Editing an antibody Fv against a DUF4351 protein

The target is a DUF4351 domain-containing protein from unclassified Candidatus Kentron: MMSQFARDITKTARQEALREGMRQGMQQGMRQGVQQGMQQGMRQGVQQGMQRGRQEGEAGLLLRLLSYRFHPLPDEITQRIHTADPNTIEAWAARILDAKSLDEVFGE

The starting Fv, with heavy (HC) and light (LC) chains each numbered sequentially, is: VH: EVQLVQSGAEVKKPGESLKISCKGSGYTSKYGWFGWVRQMPGKGLEWMGIIWLSNSSTRYSPSFQGQVTISADKSITTAYLQWSSLKASDTAMYYCARSEEGARAAYWGQGTLVTVSS VL: DIVMTQTPLSSPVTLGQPASISCRSSQSLLYGDVRNRLSWLQQRPGQPPRLLIYDASDRASGVPDRFSGSGAGTDFTLKISRVEAEDVGVYYCMQYLEWPWTFGGGTKVEIK

Co-folded model of the target and the binder:
Amino acid sequence: MMSQFARDITKTARQEALREGMRQGMQQGMRQGVQQGMQQGMRQGVQQGMQRGRQEGEAGLLLRLLSYRFHPLPDEITQRIHTADPNTIEAWAARILDAKSLDEVFGE
Amino acid sequence: EVQLVQSGAEVKKPGESLKISCKGSGYTSKYGWFGWVRQMPGKGLEWMGIIWLSNSSTRYSPSFQGQVTISADKSITTAYLQWSSLKASDTAMYYCARSEEGARAAYWGQGTLVTVSS
Amino acid sequence: DIVMTQTPLSSPVTLGQPASISCRSSQSLLYGDVRNRLSWLQQRPGQPPRLLIYDASDRASGVPDRFSGSGAGTDFTLKISRVEAEDVGVYYCMQYLEWPWTFGGGTKVEIK
């Protein structure tokens, strides 16, 4: 009588402990997966944002320098600068001090 | 030594059309602008608008938007100011200007006197 | 539109004496915390305007050094250190910070 009843109670308690362990493990695993995904997505988003921010910052700086000397700028110049790569922007910026016209800045 | 030469004086009646010109000579940047300035008799200066030769893009001052047309012929480095229907209140001296560098209106035409009277 | 206010309206000056013309804008003309977008123009009787000063203080090519510009933000001054007979005319300040570009009402300089 004691062994059958005690075995049934022990089996049930063990099954509940296993279900609770699995539930906690699944919660922890989901929590870790969301955390890793958020960290990786945040890292990628920050890196893309910094690169875009740098490109936009360099274009904005060149536009301010050009506007300093050649305001008002034609819309085509604004578009040309915003679509140029950083090396091209830096090459144009290097000519501003000596250039007498927009033509000379762009090497035309 | 940029020079701006404007077309001659005009005497018109109300309702007539008119197109006046400003021809630039000497070195000019293709990214420069031409502008038009009105001076009514005994009055100050007022910007009417500007045009870039590179793409014919224009800006008008609000009081002149829809009242005049600014255009250019890049091949002869000439800007134009045009009315489809003149009014007596259009009687004024009209100057063209061009930048030396940027918005610095360093070069000015001699002016075109437009007289509109019945 | 940026409103430009010039004082005085008329400035009679003795030959060889200094003249001072004031210009005030309805908002700051400072661009990028560095340059003030303010020009001074001279219009002699019967002549087109002539650029004297740009960016508040820089003399245009061929302008005598007796002309000087100063000021920042909303308050600007054109000075003629020694007025000559050829300096008679109307002087305009002009802002080119924002379109439409706008002129002051002008200051007539004349010999008394």

All structures and binding effects described here are computed predictions, and none has been measured.

Step 1, HC E101->Y, leaves the modelled interaction essentially unchanged. The edit trades an acid for an aromatic ring in CDR-H3, but neither version can be placed reliably on the target, so there are no contacts to compare. The starting design remains the template, the running best on which each step is built.

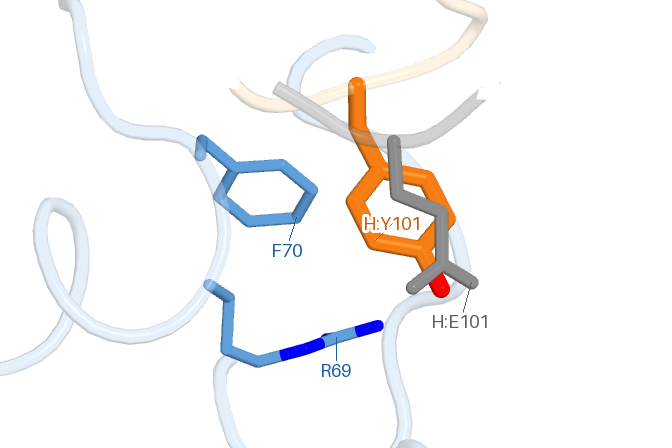
HC E101->Y is overlaid near target R69 and F70, with the old side chain gray, the new one orange and target residues blue. The close-ups each come from a single predicted structure, whose polar contacts are dashed; the text goes by what most predictions agree on, which may be fewer bonds.

Step 2 is LC Y31->H, and the modelled interaction gets stronger. The Fv now takes a defined position, with this CDR-L1 histidine resting against target S67 and H71. The smaller ring may fit there more easily than tyrosine, although the earlier model is too uncertain to confirm that. This design becomes the template.

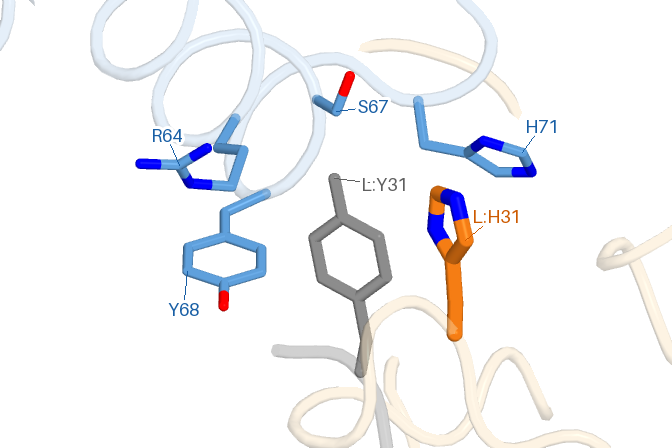
LC Y31->H is shown with target R64, S67, Y68 and H71.

With HC E100->Y + HC E101->D + HC G102->I + LC G32->F, step 3 makes the modelled interaction much weaker. In the template, HC E101 lies against target F70, while HC E100 has no steady partner. HC G102 grazes target F70 and H71, and LC G32 grazes target Y68. The variant has no dependable placement. Bulky replacements for two glycines could crowd the interface or distort the loops, but the four edits cannot be separated.

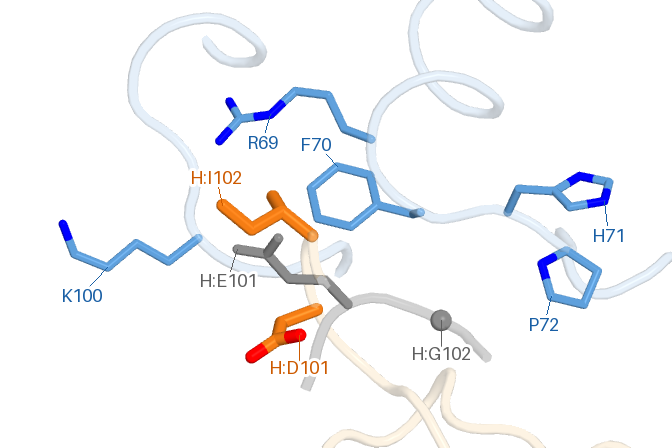
HC E101->D + HC G102->I appear beside target R69, F70, H71, P72 and K100.

Step 4, HC K30->T, has little effect on the modelled interaction. The CDR-H1 lysine forms a salt bridge with target E108, and its backbone hydrogen-bonds to target D103. Threonine keeps the backbone bond and adds another to D103, but the salt bridge disappears, as does the bond from HC S29 to that same aspartate. Gains and losses seem to cancel, and lysine stays.

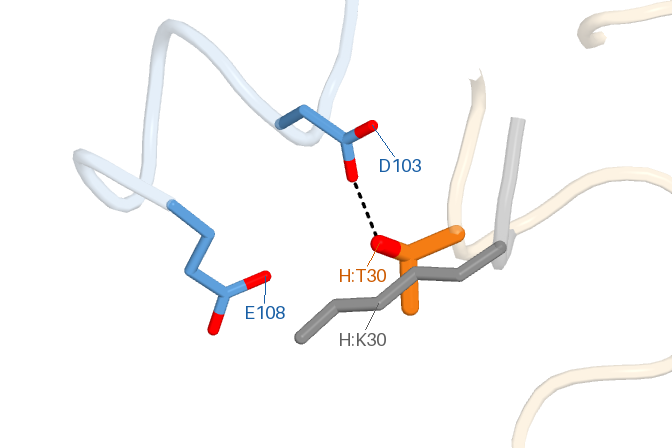
An overlay shows HC K30->T with target D103 and E108.

In step 5, HC Y31->R + LC H31->V weakens the modelled interaction sharply. HC Y31 nestles among target P74, I77, L102, D103, F106 and E108, hydrogen-bonding to R80 and E108. Tyrosine suits such a hydrophobic patch with a polar rim, whereas arginine would bring positive charge near target R80. Valine meanwhile removes the ring that meets target S67 and H71. Either loss could explain why the variant finds no clear position, and both edits are dropped.

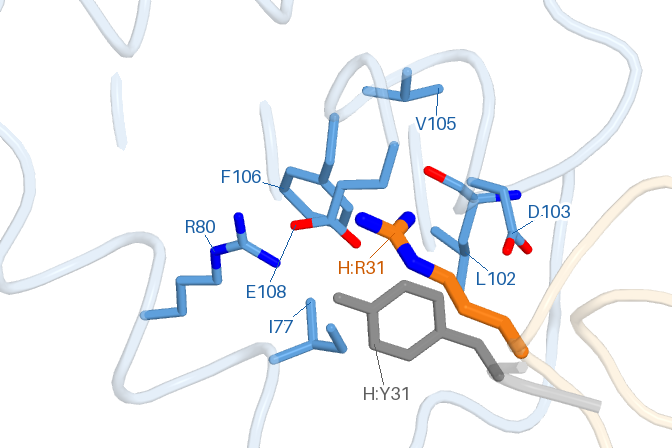
HC Y31->R is superimposed on the template pose among target I77, R80, L102, D103, F106 and E108.

Step 6 makes HC A103->T, and the modelled interaction holds about level. Both residues form a main-chain hydrogen bond with the backbone of target H71, which needs no particular side chain. Packing shifts from target P72 to H71. Elsewhere, LC H31 gains contact with target Y68, while LC R37 loses its bond to the target S67 backbone. The template keeps alanine.

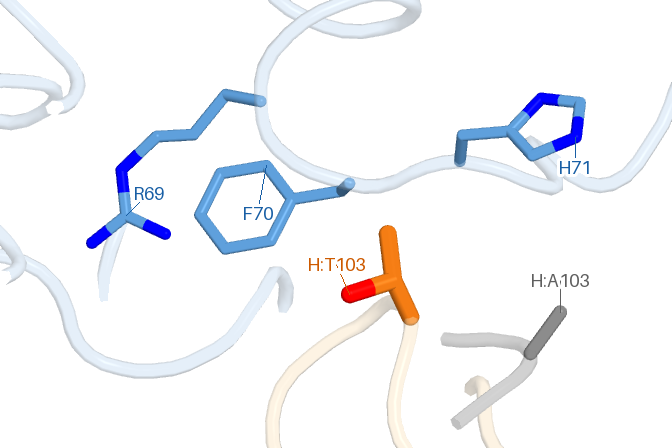
HC A103->T is overlaid beside target R69, F70 and H71.

Step 7 combines HC Y31->W + HC E100->D + LC H31->Y + LC D33->I, and the modelled interaction gets weaker. No trustworthy pose remains. Neither replaced acid has a steady target contact, so suspicion falls on the ring changes. Tryptophan is larger than HC Y31 and lacks its hydroxyl, and the LC tyrosine reverses the helpful edit of step 2. The template stands.

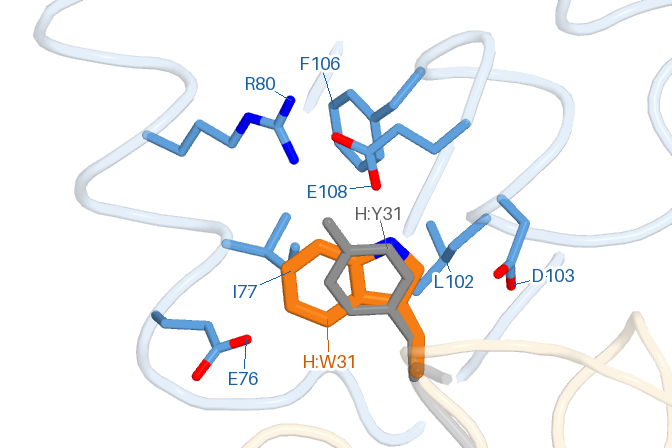
HC Y31->W is laid onto the template pose with target E76, I77, R80, L102, D103, F106 and E108.

HC S29->T + HC N55->Q + LC R37->S + LC Y96->W, in step 8, also gives a weaker modelled interaction. All four original residues make hydrogen bonds: HC S29 to target D103, HC N55 to target E76, LC R37 to the backbone of target S67 and Y68, and the LC Y96 backbone to target H71. Serine probably cannot match arginine's reach, but the variant is too poorly placed to show which bonds survive. It is set aside.

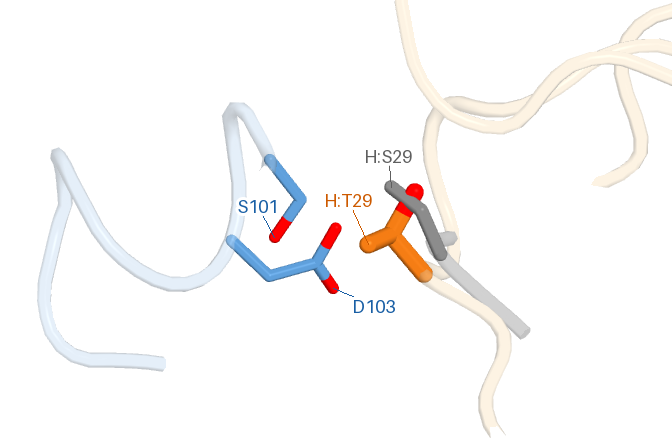
HC S29->T is shown on the template pose near target S101 and D103.

Step 9 tries HC S29->T + HC K30->H + LC R37->Y + LC Y96->T, and the modelled interaction weakens. The edits remove the lysine that pairs with target E108, the arginine that bonds to the target backbone, and a ring that leans on target H71. With no reliable new pose, the cost cannot be assigned to any one of them, and none is kept.

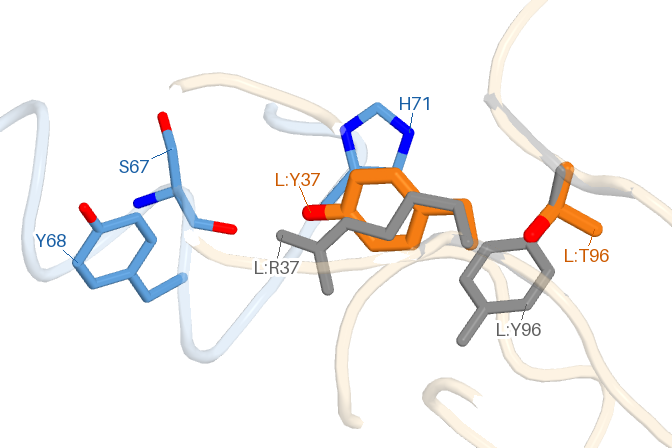
LC R37->Y + LC Y96->T are laid onto the template pose by target S67, Y68 and H71.

After HC Y27->E + LC V34->K + LC R35->Q + LC R37->K in step 10, the modelled interaction is far weaker. HC Y27 brushes target S101 and D103, where glutamate might be repelled. LC V34 sits against target Y68, a nonpolar contact that lysine may serve poorly, while LC R35 has no steady partner. Lysine preserves the charge of LC R37 but not its branched set of hydrogen-bond donors. These explanations are tentative because the variant's position is unresolved. The template is retained.

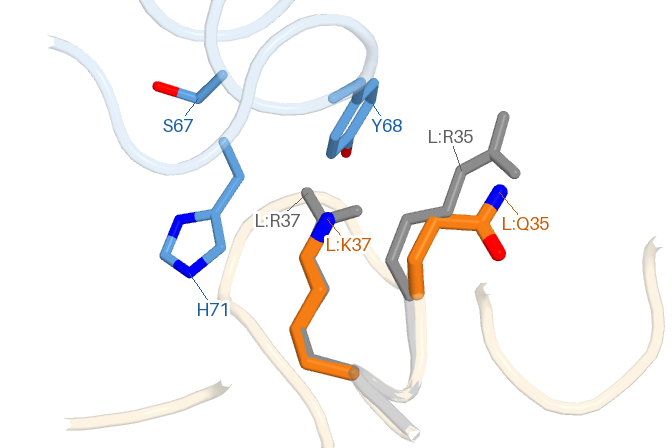
LC R37->K + LC R35->Q appear on the template pose with target S67, Y68 and H71.

Step 11 is HC Y31->G alone, which makes the modelled interaction weaker. Glycine removes both the ring that packs against target I77, L102 and F106 and the hydroxyl available to target R80 and E108, and the Fv no longer docks convincingly. This isolated edit supports keeping the tyrosine, though added loop flexibility may contribute to the loss.

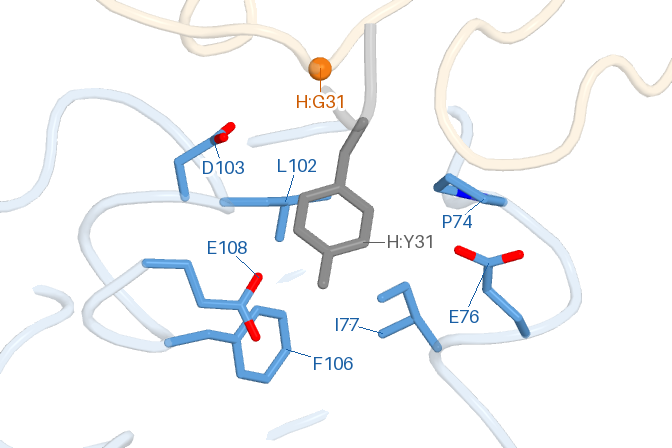
HC Y31->G is overlaid on the template pose among target P74, E76, I77, L102, D103, F106 and E108.

In step 12, LC G32->A + LC L97->H weakens the modelled interaction. The original residues only skim target Y68 and H71, respectively, and the variant cannot be placed with confidence. Such light contacts do not explain the loss. Neither edit is carried forward.

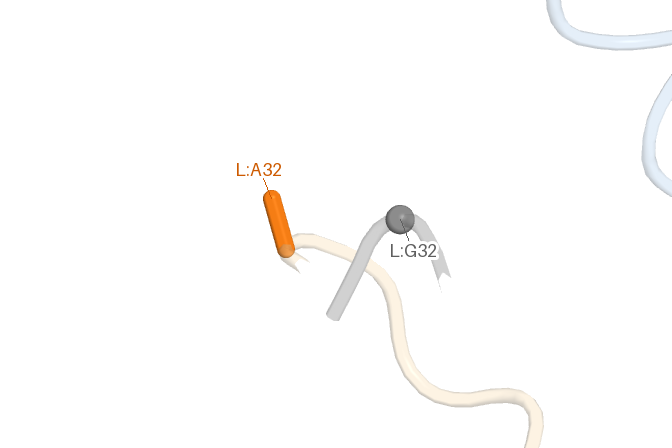
LC G32->A is shown on the template pose, with no target residue near enough to draw.

Step 13, HC E100->R + LC L97->K, leaves the modelled interaction about as strong as before. HC position 100 has no steady target contact with either charge, which may be why the reversal is tolerated. LC K97 replaces a glancing contact with a backbone hydrogen bond to target H71, without a net benefit for the pair. The template does not change.

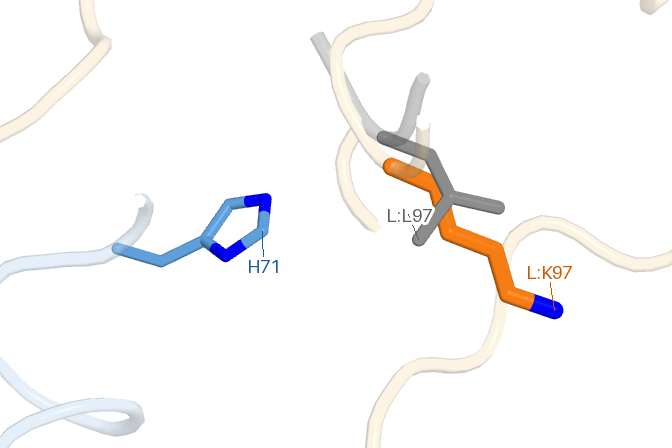
LC L97->K is shown beside target H71.

Step 14 brings HC S57->E + LC R35->I, and the modelled interaction grows stronger. Neither old residue engages the target steadily. HC E57, in CDR-H2, now lies along target P74 and D75 and hydrogen-bonds to the D75 backbone, despite the nearby like charge. LC I35 offers a hydrophobic surface to target Y68. In addition, HC R59 bonds to the target L73 backbone, HC A103 meets target H71, and LC H31 reaches target Y68. The broader contact plausibly explains the gain, and both edits enter the template.

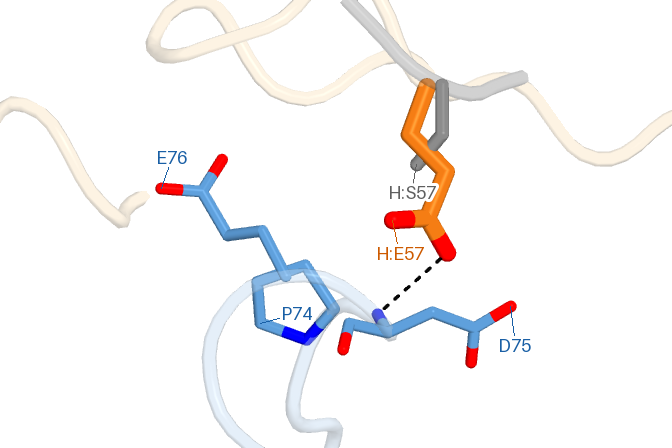
An overlay shows HC S57->E with target P74, D75 and E76.

With LC L97->H on its own in step 15, the modelled interaction gets weaker. In the current template, the backbone of this CDR-L3 leucine hydrogen-bonds to target H71, which histidine only grazes. LC H31 also loses contact with target H71, and LC R37 loses its bond to the target Y68 backbone. A new main-chain bond between HC G102 and target R69 apparently fails to compensate. The edit seems to unsettle its neighbours, so leucine stays.

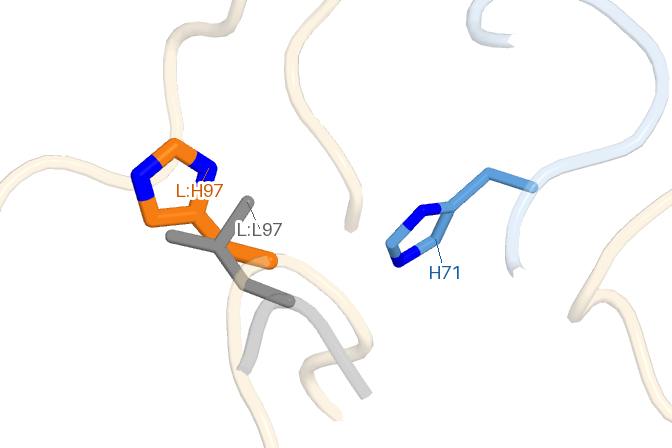
LC L97->H is shown next to target H71.

Step 16, HC E57->Y + LC W101->A, produces a much weaker modelled interaction. It removes the glutamate that bonds to the target D75 backbone and the tryptophan that rests on target P72, leaving no credible pose. Aromatic rings pack well against proline, so alanine may leave a gap, but either edit could be responsible. Both are discarded.

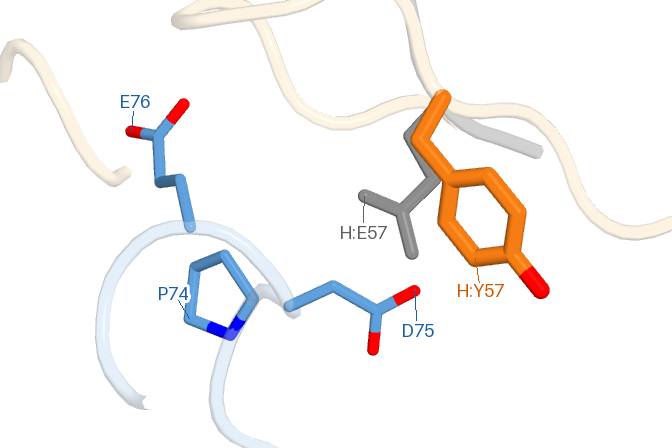
HC E57->Y appears with target P74, D75 and E76.

Step 17 joins HC N55->S + HC E101->N + LC D58->T + LC Y96->R, and the modelled interaction becomes much stronger. Where HC E101 only brushes target K100, asparagine bonds to that residue's backbone and packs against target S101. LC R96 keeps the main-chain bond to target H71 and adds a bond to its backbone. HC S55 still touches target E76 but gives up a hydrogen bond, and LC T58 loses the aspartate's salt bridge with target R14. The new bonds to the target backbone may outweigh these losses, although no edit is isolated. All four pass into the template.

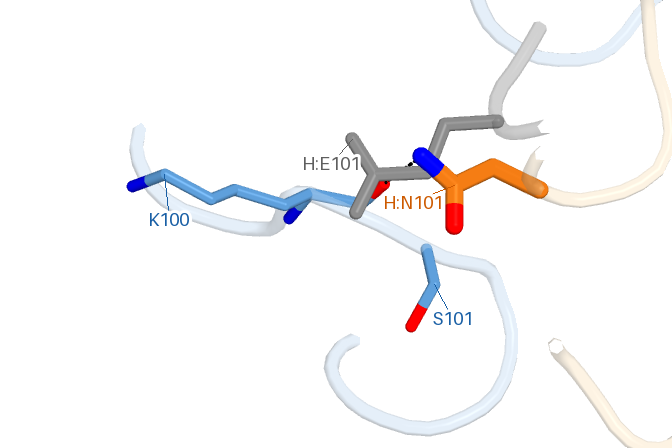
HC E101->N is overlaid near target K100 and S101.

In step 18, HC E57->R + HC A103->E + LC R37->L + LC R96->Y greatly weakens the modelled interaction. Three of the replaced residues bond to the target backbone: HC E57 at D75, LC R37 at S67 and Y68, and LC R96 at H71. Glutamate also adds bulk and charge where HC A103 skims target H71 and P72. The variant's placement is uncertain, so lost backbone recognition is only a likely cause. The edits are rejected.

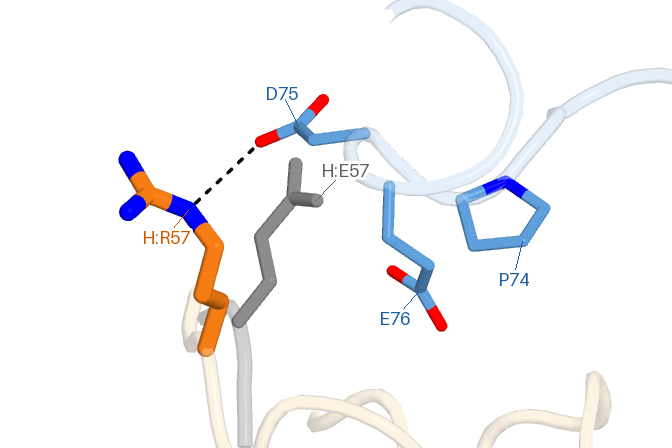
HC E57->R is shown with target P74, D75 and E76.

The best design comes from step 17 and carries HC N55->S + HC S57->E + HC E101->N + LC Y31->H + LC R35->I + LC D58->T + LC Y96->R. Its modelled interaction is far stronger than that of the starting Fv, and its interface is predicted with moderate confidence.

Its sequence is: VH: EVQLVQSGAEVKKPGESLKISCKGSGYTSKYGWFGWVRQMPGKGLEWMGIIWLSSSETRYSPSFQGQVTISADKSITTAYLQWSSLKASDTAMYYCARSENGARAAYWGQGTLVTVSS VL: DIVMTQTPLSSPVTLGQPASISCRSSQSLLHGDVINRLSWLQQRPGQPPRLLIYDASTRASGVPDRFSGSGAGTDFTLKISRVEAEDVGVYYCMQRLEWPWTFGGGTKVEIK

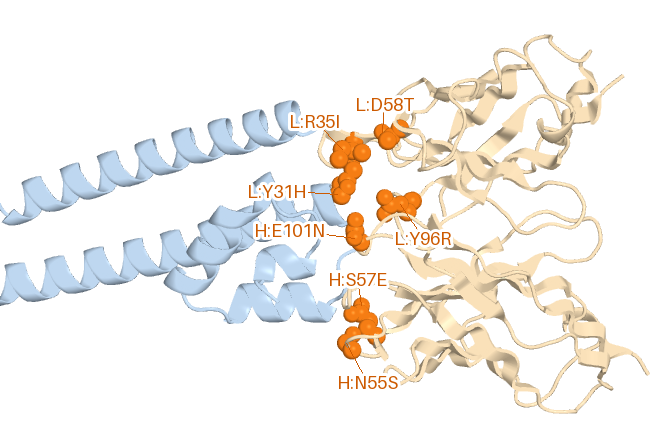
The whole complex shows the target in pale blue, the binder in pale orange and side chains that differ from the start as orange spheres.

The predictions favor a binder that follows the target from S67 to E76 while also covering the patch around I77, L102 and F106. Tyrosine at HC 31 suits that patch, supplying a ring for packing and a hydroxyl for target R80 and E108. Beside it, HC S29 and HC K30 provide polar contacts with target D103 and E108, with threonine tolerated at HC 30. The aromatic faces of HC W33, HC W52 and LC W101 meet target P72. Around target Y68, the models favor histidine over tyrosine at LC 31, with glycine at LC 32 and a small hydrophobic residue at LC 34 retained.

They also favor side chains that hydrogen-bond to exposed target backbone: arginines at LC 37, LC 96 and HC 59, glutamate at HC 57 and asparagine at HC 101. Support for these comes from modelled contacts and combined edits, so their individual value is uncertain. The clearest things to avoid are stripping the side chain from HC Y31 and putting histidine at LC 97. On less direct evidence, the predictions also discourage replacing LC R37, shrinking LC W101 or adding bulk at HC G102 and LC G32.